# Fitting an antibody Fv to a plasmid stabilization protein

The site on this target, a plasmid stabilization system protein from Cytophagales, posed a problem of mixed chemistry. Its loops and strands set charged and amide side chains beside aromatic and aliphatic ones, so a binder had to cover greasy surface without leaving polar groups buried and unpartnered.

Target sequence: MNLIWEPDAKEDVRLIYAQLYDHSPALADDWSDELEKKVTTLLNFPEMGRLVPELQIRFIREVFVRRFRLVYQYQDNVVRVLAIRPMGRPLGKI

Starting Fv: VH: QVQLVQSGAEVKKPGASVKVSCKASGYTFTDRVMHWVRQAPGQGLEWIGYINAGNGETYYNQKFKNRVTMTRDTSTSTAYMELSRLRSEDTAVYYCAREMGPVTSRPSGFDIWGQGTTLTVSS VL: DIQMTQSPSSLSASVGDRVTITCKASQSVSLFGKNYLNWYQQKPGKAPKLLIYAASKLQSGVPSRFSGSGSGTDFTLTISPVQAEDFATYYCQQSLKTPYTFGAGTKLELK

Predicted starting complex, target first:
């Protein structure tokens, strides 16, 4: 199982961590730990995510890490993380 | 060798329901997505929805929401489509069609089709 | 929903001709370098038959006189040279976003 992080998704992680850290270093670290665990679980169960309702594309799914949506593509034994977005806001450009 | 065999023609009155069967052979039924497509007389093709034959998950065209149900029986390798509250506009040939490639691959074309089931809805 | 517009709606051709059928999508049906566009042939009284998938890939058992091209919103099916058995209706279909949708069809008549 291959994991690929799109450059924009890596930047999302960096920005979210920094934002959470400004509120609480412990909150940022807890979120980062949950993200790592979720990604590890995702690599074992790549179809665990639900379809992203805004997109209507069968091979693009999401899982949740706290109040964030981890949006990924799963095809051909590759998990590709596309974006990380806050819940409760429009998804935006993927 | 690979084939989809559908149930026979149906004549129904408005308000009734119909259930069409599609028996698969020659491949591993649970590895593929099954689609249903209809064609009214003299008209083009209209996608109704799909079922993942492995896990039973479905997605329906909103046009048929609350009137269509897709199921499958893995022990008999058979997919089913039920359409309720029939109208004269539902008169069409109904096809089951297998998606090429396994359920984990990108969506692609429909490589094997059933022979079609003619539904006539008339008073 | 993505609308698929085919043109022409019908055409006549002689055996040996080169025929081009176009299909335009109301939104892109390409994503991450892949095209989610398929072509089918349907003869009267028969189920459709897959000719081309992924815009340009020839289905097994389909003669090489059929070819597909295009990306994004604009796609083309080419038949060259046309044979007598190619009389049929041709449909494009997108498989990117649900509901999956077909063009209205192009009827090829041999004359």
């Amino acid at each position: 199982m291959n994991l690929i992080w799109e450059p924009d998704a890596k930047e999302d992680v960096r920005l979210i961590y920094a934002q959470l850290y400004d509120h609480s270093p412990a909150l940022a670290d807890d979120w980062s730990d949950e993200l790592e665990k979720k990604v590890t679980t995702l690599l074992n169960f790549p179809e665990m995510g639900r379809l992203v309702p805004e997109l209507q594309i069968r091979f693009i799914r999401e899982v949740f890490v706290r109040r964030f949506r981890l949006v990924y593509q799963y095809q051909d034994n590759v998990v590709r993380v596309l974006a990380i977005r806050p819940m409760g806001r429009p998804l935006g450009k993927i | 060798q690979v084939q989809l065999v559908q149930s026979g023609a149906e004549v129904k009155k408005p308000g009734a329901s119909v259930k069409v069967s599609c028996k698969a052979s020659g491949y591993t039924f649970t590895d593929r997505v099954m689609h249903w497509v209809r064609q009214a007389p003299g008209q083009g093709l209209e996608w109704i929805g799909y079922i993942n034959a492995g896990n039973g998950e479905t997605y329906y065209n909103q046009k048929f929401k609350n009137r269509v149900t897709m199921t499958r029986d893995t022990s008999t390798s058979t997919a089913y489509m039920e359409l309720s509250r029939l109208r004269s506009e539902d008169t069409a040939v109904y096809y089951c069609a297998r998606e090429m490639g396994p359920v984990t691959s990108r969506p692609s074309g429909f490589d094997i089709w059933g022979q079609g089931t003619t539904l006539t809805v008339s008073s | 929903d993505i609308q698929m517009t085919q043109s022409p709606s019908s055409l006549s051709a002689s055996v040996g001709d080169r025929v081009t059928i176009t299909c335009k999508a109301s939104q892109s049906v390409s994503l991450f370098g892949k095209n989610y566009l398929n072509w089918y042939q349907q003869k009267p009284g028969k189920a459709p038959k897959l000719l081309i998938y992924a815009a340009s890939k020839l289905q097994s058992g389909v003669p090489s006189r059929f070819s597909g091209s295009g990306s994004g919103t604009d796609f083309t099916l080419t038949i060259s040279p046309v044979q007598a058995e190619d009389f049929a209706t041709y449909y494009c279909q997108q498989s990117l976003k649900t509901p999956y949708t077909f063009g209205a069809g192009t009827k090829l008549e041999l004359k």

The structures and binding effects described here were all computed, and none was measured. H: and L: mark the binder's heavy and light chains, numbered sequentially rather than by an antibody scheme, and unprefixed residues belong to the target. Each trial was made on the working design, the best variant up to that point, and compared with it.

## Trial 1: L:p.Leu96Lys and L:p.Thr98Tyr

In CDR-L3, L:Leu96 lay against target Ile57 and Phe59, while L:Thr98 shared a main-chain hydrogen bond with Gln56. Swapping them for lysine and tyrosine was predicted to weaken binding. The variant could not be placed reliably on the target. A charge on a hydrophobic patch was a plausible cause, but the bulky tyrosine could also have contributed.

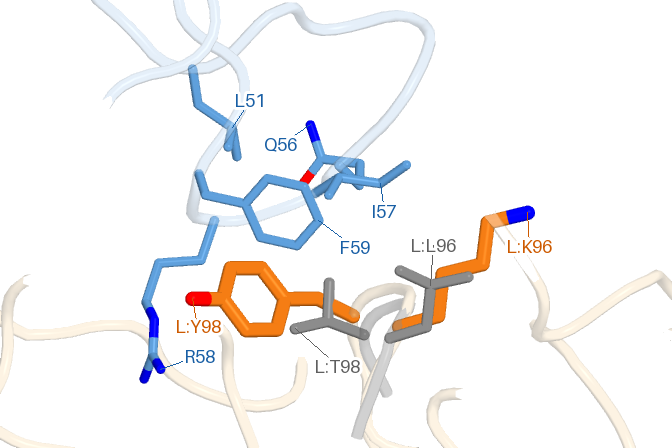
L:p.Leu96Lys and L:p.Thr98Tyr, with old side chains gray, new ones orange, and target Leu51, Gln56, Ile57, Arg58 and Phe59 blue. Dashes in these pictures mark polar contacts in a single prediction; the discussion ignores those that don't recur across predictions.

## Trial 2: H:p.Val33Tyr

H:Val33 in CDR-H1 only grazed target Arg58. With tyrosine there, the Fv was a better predicted binder and became the working design. The ring packed against Arg58, probably offering the arginine a broad face that valine was too short to supply. Elsewhere, H:Arg106 gained a hydrogen bond to Gln75, and H:Thr104 came away from Tyr74.

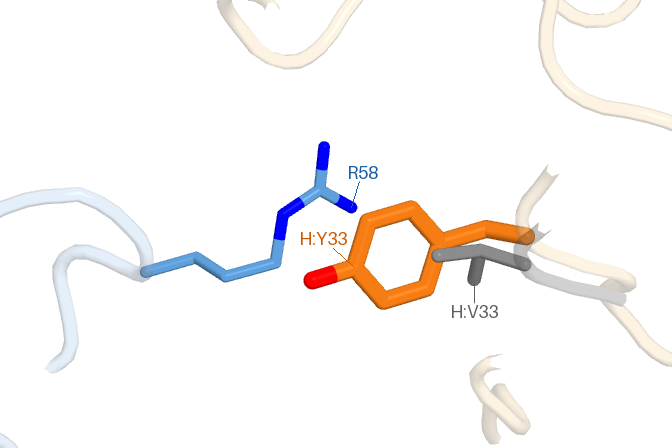
H:p.Val33Tyr beside target Arg58.

## Trial 3: H:p.Glu99Tyr

H:Glu99 in CDR-H3 formed a salt bridge with target Arg58. The predicted effect of putting tyrosine in its place was strongly negative, and no dependable binding pose emerged. The likely cost was leaving a partly enclosed arginine without its countercharge.

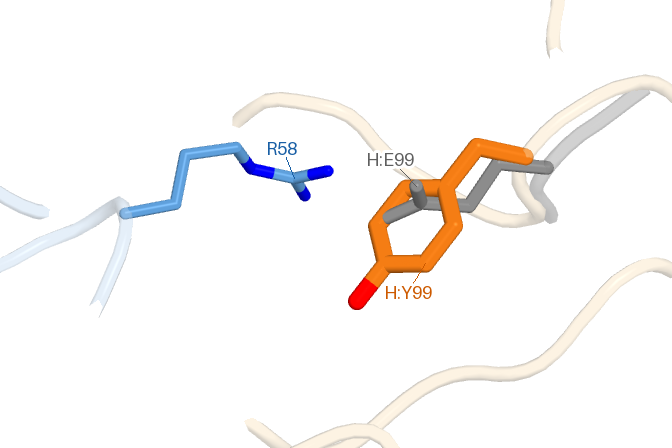
H:p.Glu99Tyr near target Arg58, with the variant laid onto the earlier design's pose.

## Trial 4: H:p.Pro107Asn

Farther along CDR-H3, H:Pro107 rested on target Arg58 and Phe59. Asparagine here was computed to be unfavorable. It kept no consistent contact with the target, and the hydrogen bond from H:Tyr59 to Gln56 disappeared. Proline may have supplied both a compact nonpolar surface and a restraint on the loop.

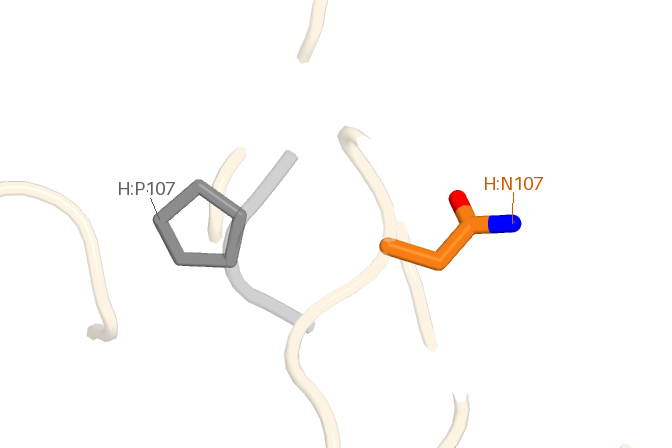
H:p.Pro107Asn, with the old binder laid onto the new pose and no target residue close enough to draw.

## Trial 5: H:p.Pro107Tyr

The same proline, lying on Arg58 and Phe59, was next swapped for tyrosine. This variant was predicted to bind worse, and its ring found no stable partner. H:Thr104 returned to Tyr74 and L:Tyr100 hydrogen-bonded to Arg58, while H:Arg106 lost its bond to Gln75. With both an amide and an aromatic falling short, proline's particular shape seemed to matter.

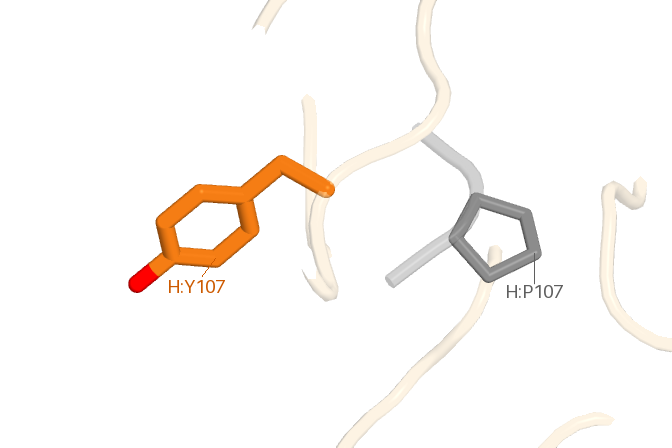
H:p.Pro107Tyr, with the old binder superposed on the new pose and no target residue within drawing range.

## Trial 6: H:p.Tyr33Phe

Phenylalanine removed just the hydroxyl from H:Tyr33, whose ring lay against target Arg58. Predicted binding was essentially unchanged, and the tyrosine stayed. H:Phe33 also packed against Arg58, suggesting that the advantage over valine came from the ring itself.

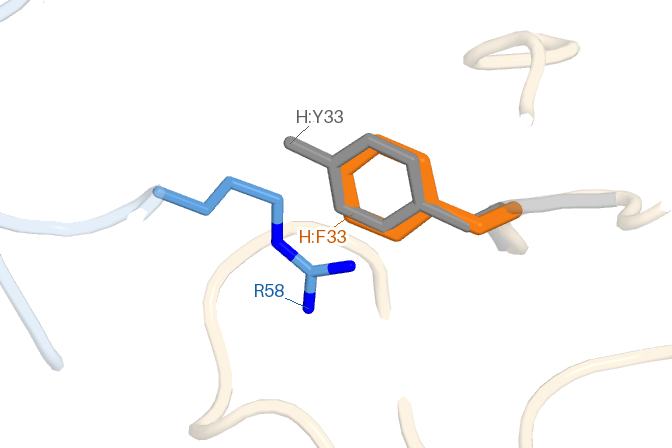
H:p.Tyr33Phe next to target Arg58.

## Trial 7: H:p.Glu99Asp

This swap kept the charge of H:Glu99, the salt-bridge partner of target Arg58, but shortened it by a methylene. The result was a much poorer predicted binder, with no trustworthy placement on the target. Charge alone was apparently insufficient. Taken with the tyrosine result, this pointed to a need for a carboxylate held at glutamate's reach.

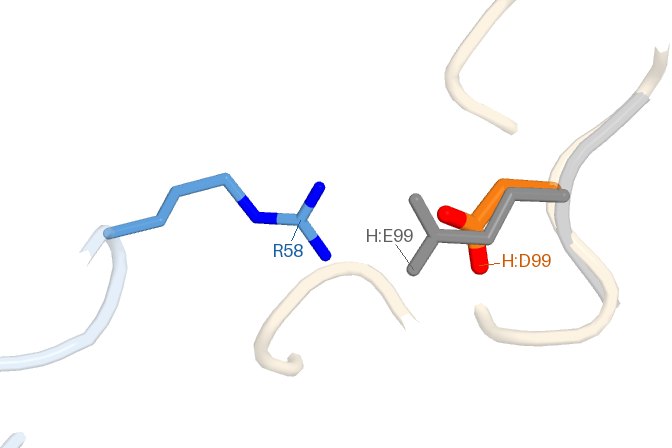
H:p.Glu99Asp and target Arg58, with the variant superposed on the earlier design's pose.

## Trial 8: H:p.Thr104Asp and L:p.Lys97Arg

H:Thr104 in CDR-H3 made a backbone-to-backbone hydrogen bond with target Asp76, and L:Lys97 in CDR-L3 leaned on Ile57. Changing them to aspartate and arginine was computed to be about neutral, and neither swap was kept. Both contacts survived. L:Arg97 added a hydrogen bond to the Leu55 backbone, as did H:Asn55 to target Glu47, but H:Asp104 sat close to the like charge of Asp76. Gains and repulsion may have cancelled.

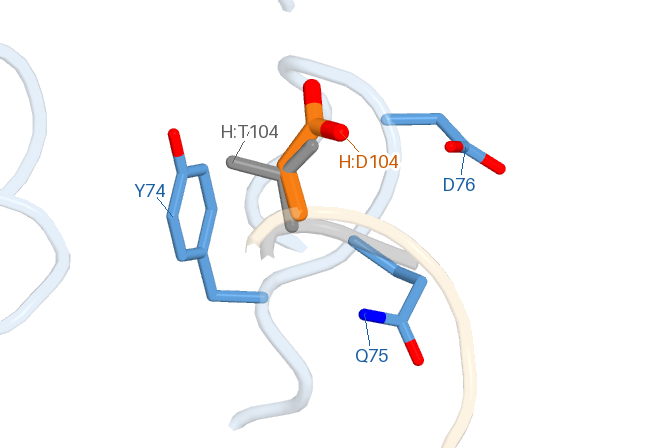
H:p.Thr104Asp with target Tyr74, Gln75 and Asp76.

## Trial 9: H:p.His35Tyr

H:His35 in CDR-H1 made only glancing contact with target Arg58. A tyrosine at this position was predicted to weaken binding, even though it formed a hydrogen bond to that arginine. The contacts did not explain the loss, though a larger ring may have been hard to accommodate.

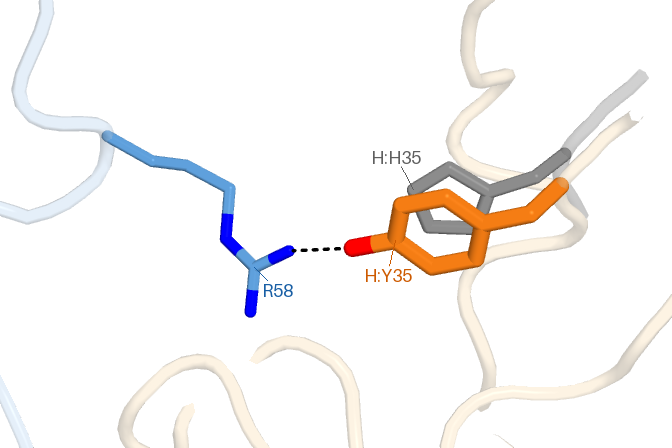
H:p.His35Tyr alongside target Arg58.

## Trial 10: H:p.Tyr50Val

From CDR-H2, H:Tyr50 set another ring against target Arg58. Cutting it back to valine had a negative predicted effect. Valine held no lasting contact, and H:Tyr59 traded its hydrogen bond to Gln56 for packing against Arg58, while L:Tyr100 gained a hydrogen bond to the arginine. These adjustments apparently could not replace the missing ring.

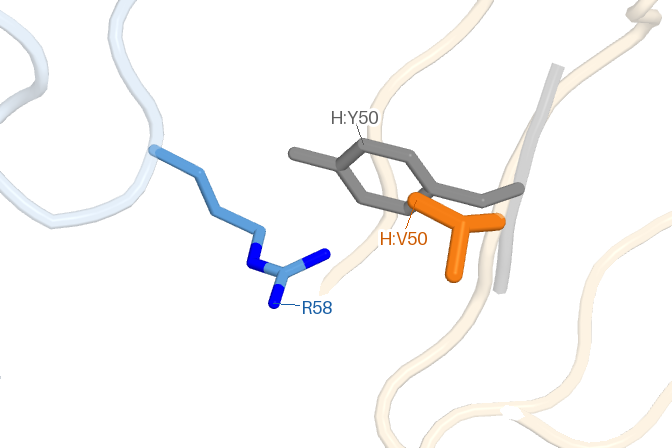
H:p.Tyr50Val near target Arg58.

## Trial 11: L:p.Thr98Leu

In the working design, L:Thr98 held target Gln56 through the main-chain pairing and a further hydrogen bond. Leucine was predicted to strengthen binding greatly and was carried forward. It preserved the main-chain bond, gave up the other, and packed against Arg58. Nonpolar cover for the arginine was probably worth more than threonine's polar contact.

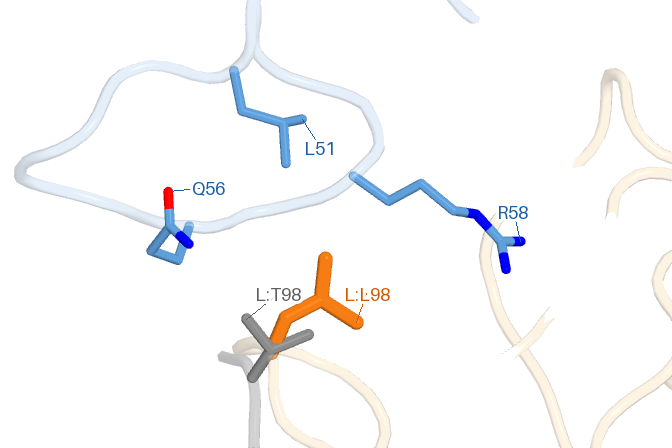
L:p.Thr98Leu among target Leu51, Gln56 and Arg58.

## Trial 12: H:p.Thr104Tyr and H:p.Arg106Gly

Within CDR-H3, H:Thr104 paired with the backbone of target Asp76, and H:Arg106 lay against Gln75. With tyrosine and glycine in their places, the Fv was predicted to bind better, and both swaps entered the working design.

H:Tyr104 kept the backbone bond and packed against Glu47 and Tyr74. Backbone hydrogen bonds linked H:Gly106 to Asp76 and H:Ser105 to Gln75. L:Lys34 gained a salt bridge with Asp76 and L:Tyr36 a hydrogen bond to Gln75, while H:Pro107 left Arg58 and Phe59. Glycine may have let the loop settle as the ring added surface, but neither swap was tested alone.

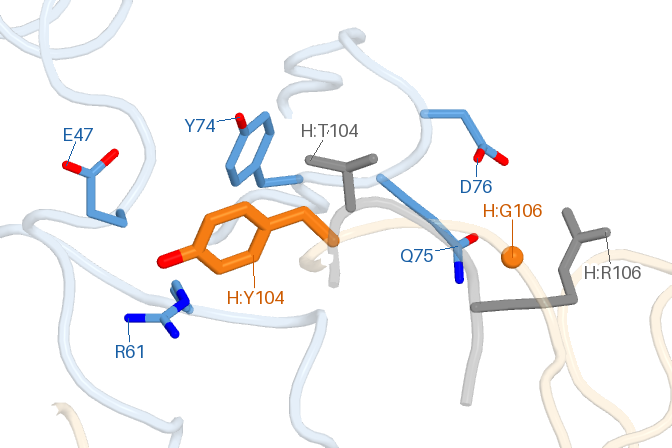
H:p.Thr104Tyr and H:p.Arg106Gly with target Glu47, Arg61, Tyr74, Gln75 and Asp76.

## Trial 13: H:p.Ser105Leu

Between those positions, H:Ser105 made its backbone hydrogen bond to target Gln75. The swap to leucine was computed to be highly unfavorable. The bond was gone, and leucine merely brushed Gln75 and Asp76. A bulky hydrophobe probably fitted poorly against this polar stretch.

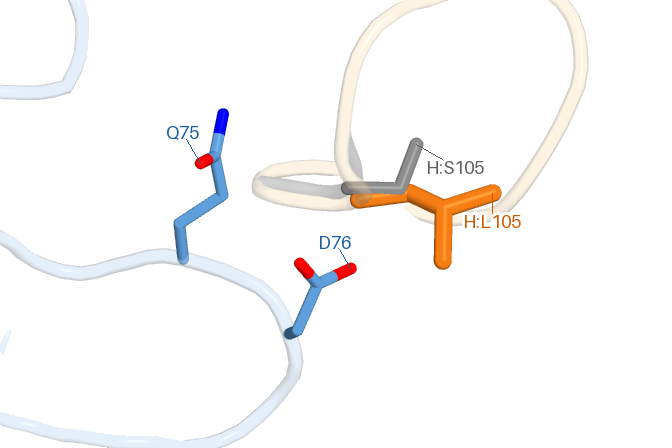
H:p.Ser105Leu beside target Gln75 and Asp76.

## Trial 14: H:p.Ser105Thr

Threonine then replaced the same Gln75-bonded serine. The predicted effect was negligible, so serine remained. Like leucine, threonine lost the bond and only skimmed Gln75 and Asp76. That loss therefore could not by itself explain leucine's penalty, and side-chain size or polarity was the likelier distinction.

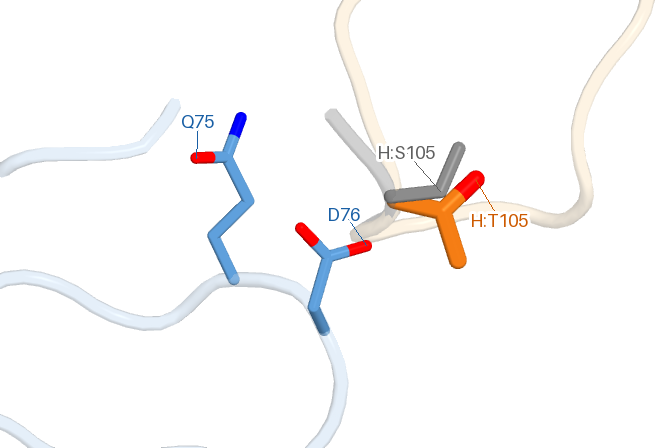
H:p.Ser105Thr near target Gln75 and Asp76.

## Trial 15: H:p.Tyr104Lys and L:p.Leu98Gln

H:Tyr104 covered target Glu47 and Tyr74, while L:Leu98 now lay against both Gln56 and Arg58. Substituting lysine and glutamine gave a far poorer predicted binder. Both positions kept their main-chain bonds but lost their packing. The bonds from H:Gly106 to Asp76 and L:Tyr36 to Gln75 also went, and H:Pro107 returned to Arg58 and Phe59. Lost packing was the probable cause, although the cost could not be divided between the swaps.

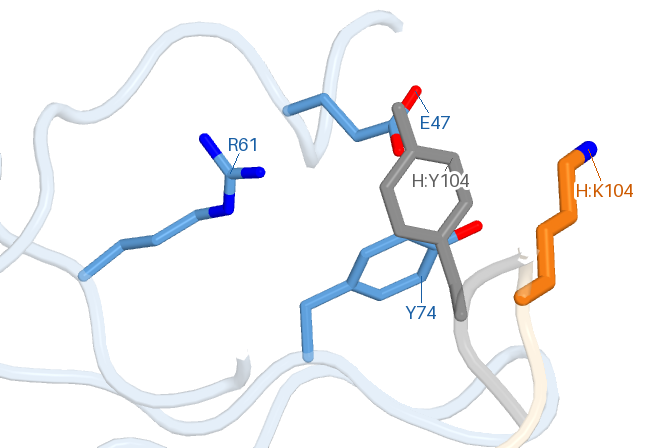
H:p.Tyr104Lys with target Glu47, Arg61 and Tyr74.

## Trial 16: L:p.Tyr36Thr

L:Tyr36 in CDR-L1 both packed against target Phe59 and hydrogen-bonded to Gln75. The threonine variant was predicted to bind much worse. The short side chain made no persistent contact, H:Tyr104 left Glu47, and H:Gly106 and L:Lys34 released Asp76. New packing by H:Pro107 on Arg58 and Phe59, and by L:Phe32 on Phe59, did not compensate. The tyrosine seemed to tie the loop and strand portions of the site together.

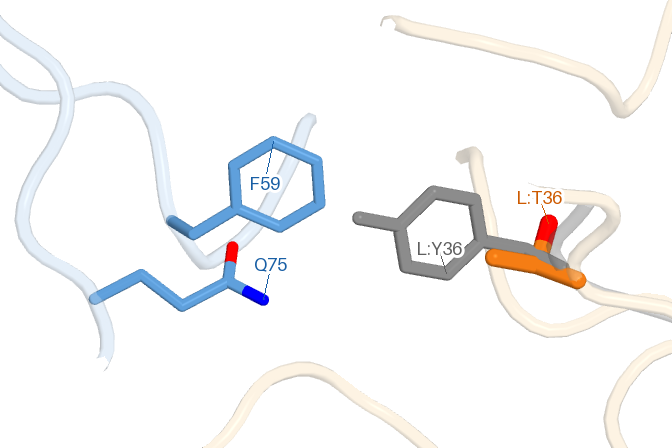
L:p.Tyr36Thr with target Phe59 and Gln75.

## Trial 17: H:p.Glu99Tyr and L:p.Tyr100Glu

These swaps exchanged an acid and a ring between the chains. H:Glu99 had been salt-bridged to target Arg58, which L:Tyr100 in CDR-L3 scarcely reached. The predicted effect was strongly negative. L:Glu100 did take over the salt bridge, H:Tyr99 packed against Arg58, and H:Tyr59 gained packing on Gln56, so the contacts alone did not account for the result. As with the other swaps at H:99, the carboxylate's exact position may have been decisive.

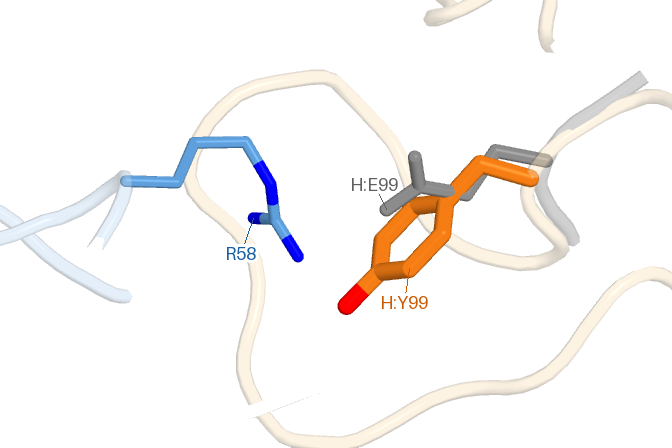
H:p.Glu99Tyr beside target Arg58.

## The design with H:p.Val33Tyr, H:p.Thr104Tyr, H:p.Arg106Gly and L:p.Thr98Leu

The working design from trial 12 was the best overall. It was a far better predicted binder than the start, and its interface was modelled with confidence.

Final Fv: VH: QVQLVQSGAEVKKPGASVKVSCKASGYTFTDRYMHWVRQAPGQGLEWIGYINAGNGETYYNQKFKNRVTMTRDTSTSTAYMELSRLRSEDTAVYYCAREMGPVYSGPSGFDIWGQGTTLTVSS VL: DIQMTQSPSSLSASVGDRVTITCKASQSVSLFGKNYLNWYQQKPGKAPKLLIYAASKLQSGVPSRFSGSGSGTDFTLTISPVQAEDFATYYCQQSLKLPYTFGAGTKLELK

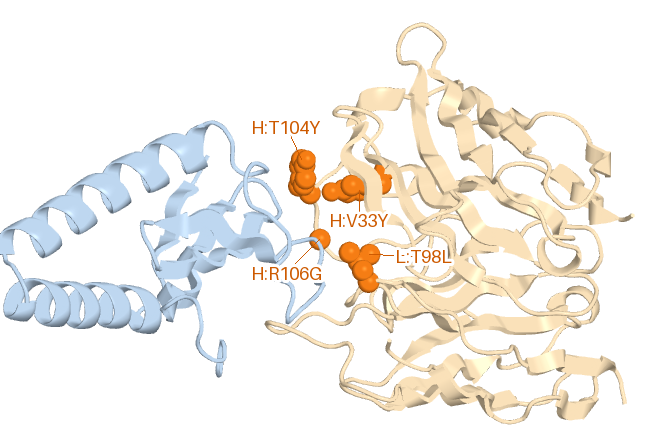
The whole final complex, with the target pale blue, the binder pale orange, and side chains that differ from the start as orange spheres.

Above all, the predictions favored a well-fitted enclosure for target Arg58: glutamate at H:99, tyrosine or phenylalanine at H:33, tyrosine at H:50, and leucine at L:98 with its backbone paired to Gln56. Beside it, L:Leu96 covered Ile57 and Phe59, and tyrosine was strongly preferred over threonine at L:36, where it spanned Phe59 and Gln75. Along Tyr74 to Asp76, they favored tyrosine at H:104 together with glycine at H:106, and a small hydroxyl-bearing residue between them.

They disfavored shortening or relocating the H:99 acid, trimming the rings at H:50 or L:36, and placing large side chains at H:35 or H:105. Replacing H:Pro107 was also unfavorable, though this was tested only before the loop's contacts shifted, as were the paired swaps that put polar side chains on packing positions. A new hydrogen bond or salt bridge was, on its own, a poor guide to better predicted binding.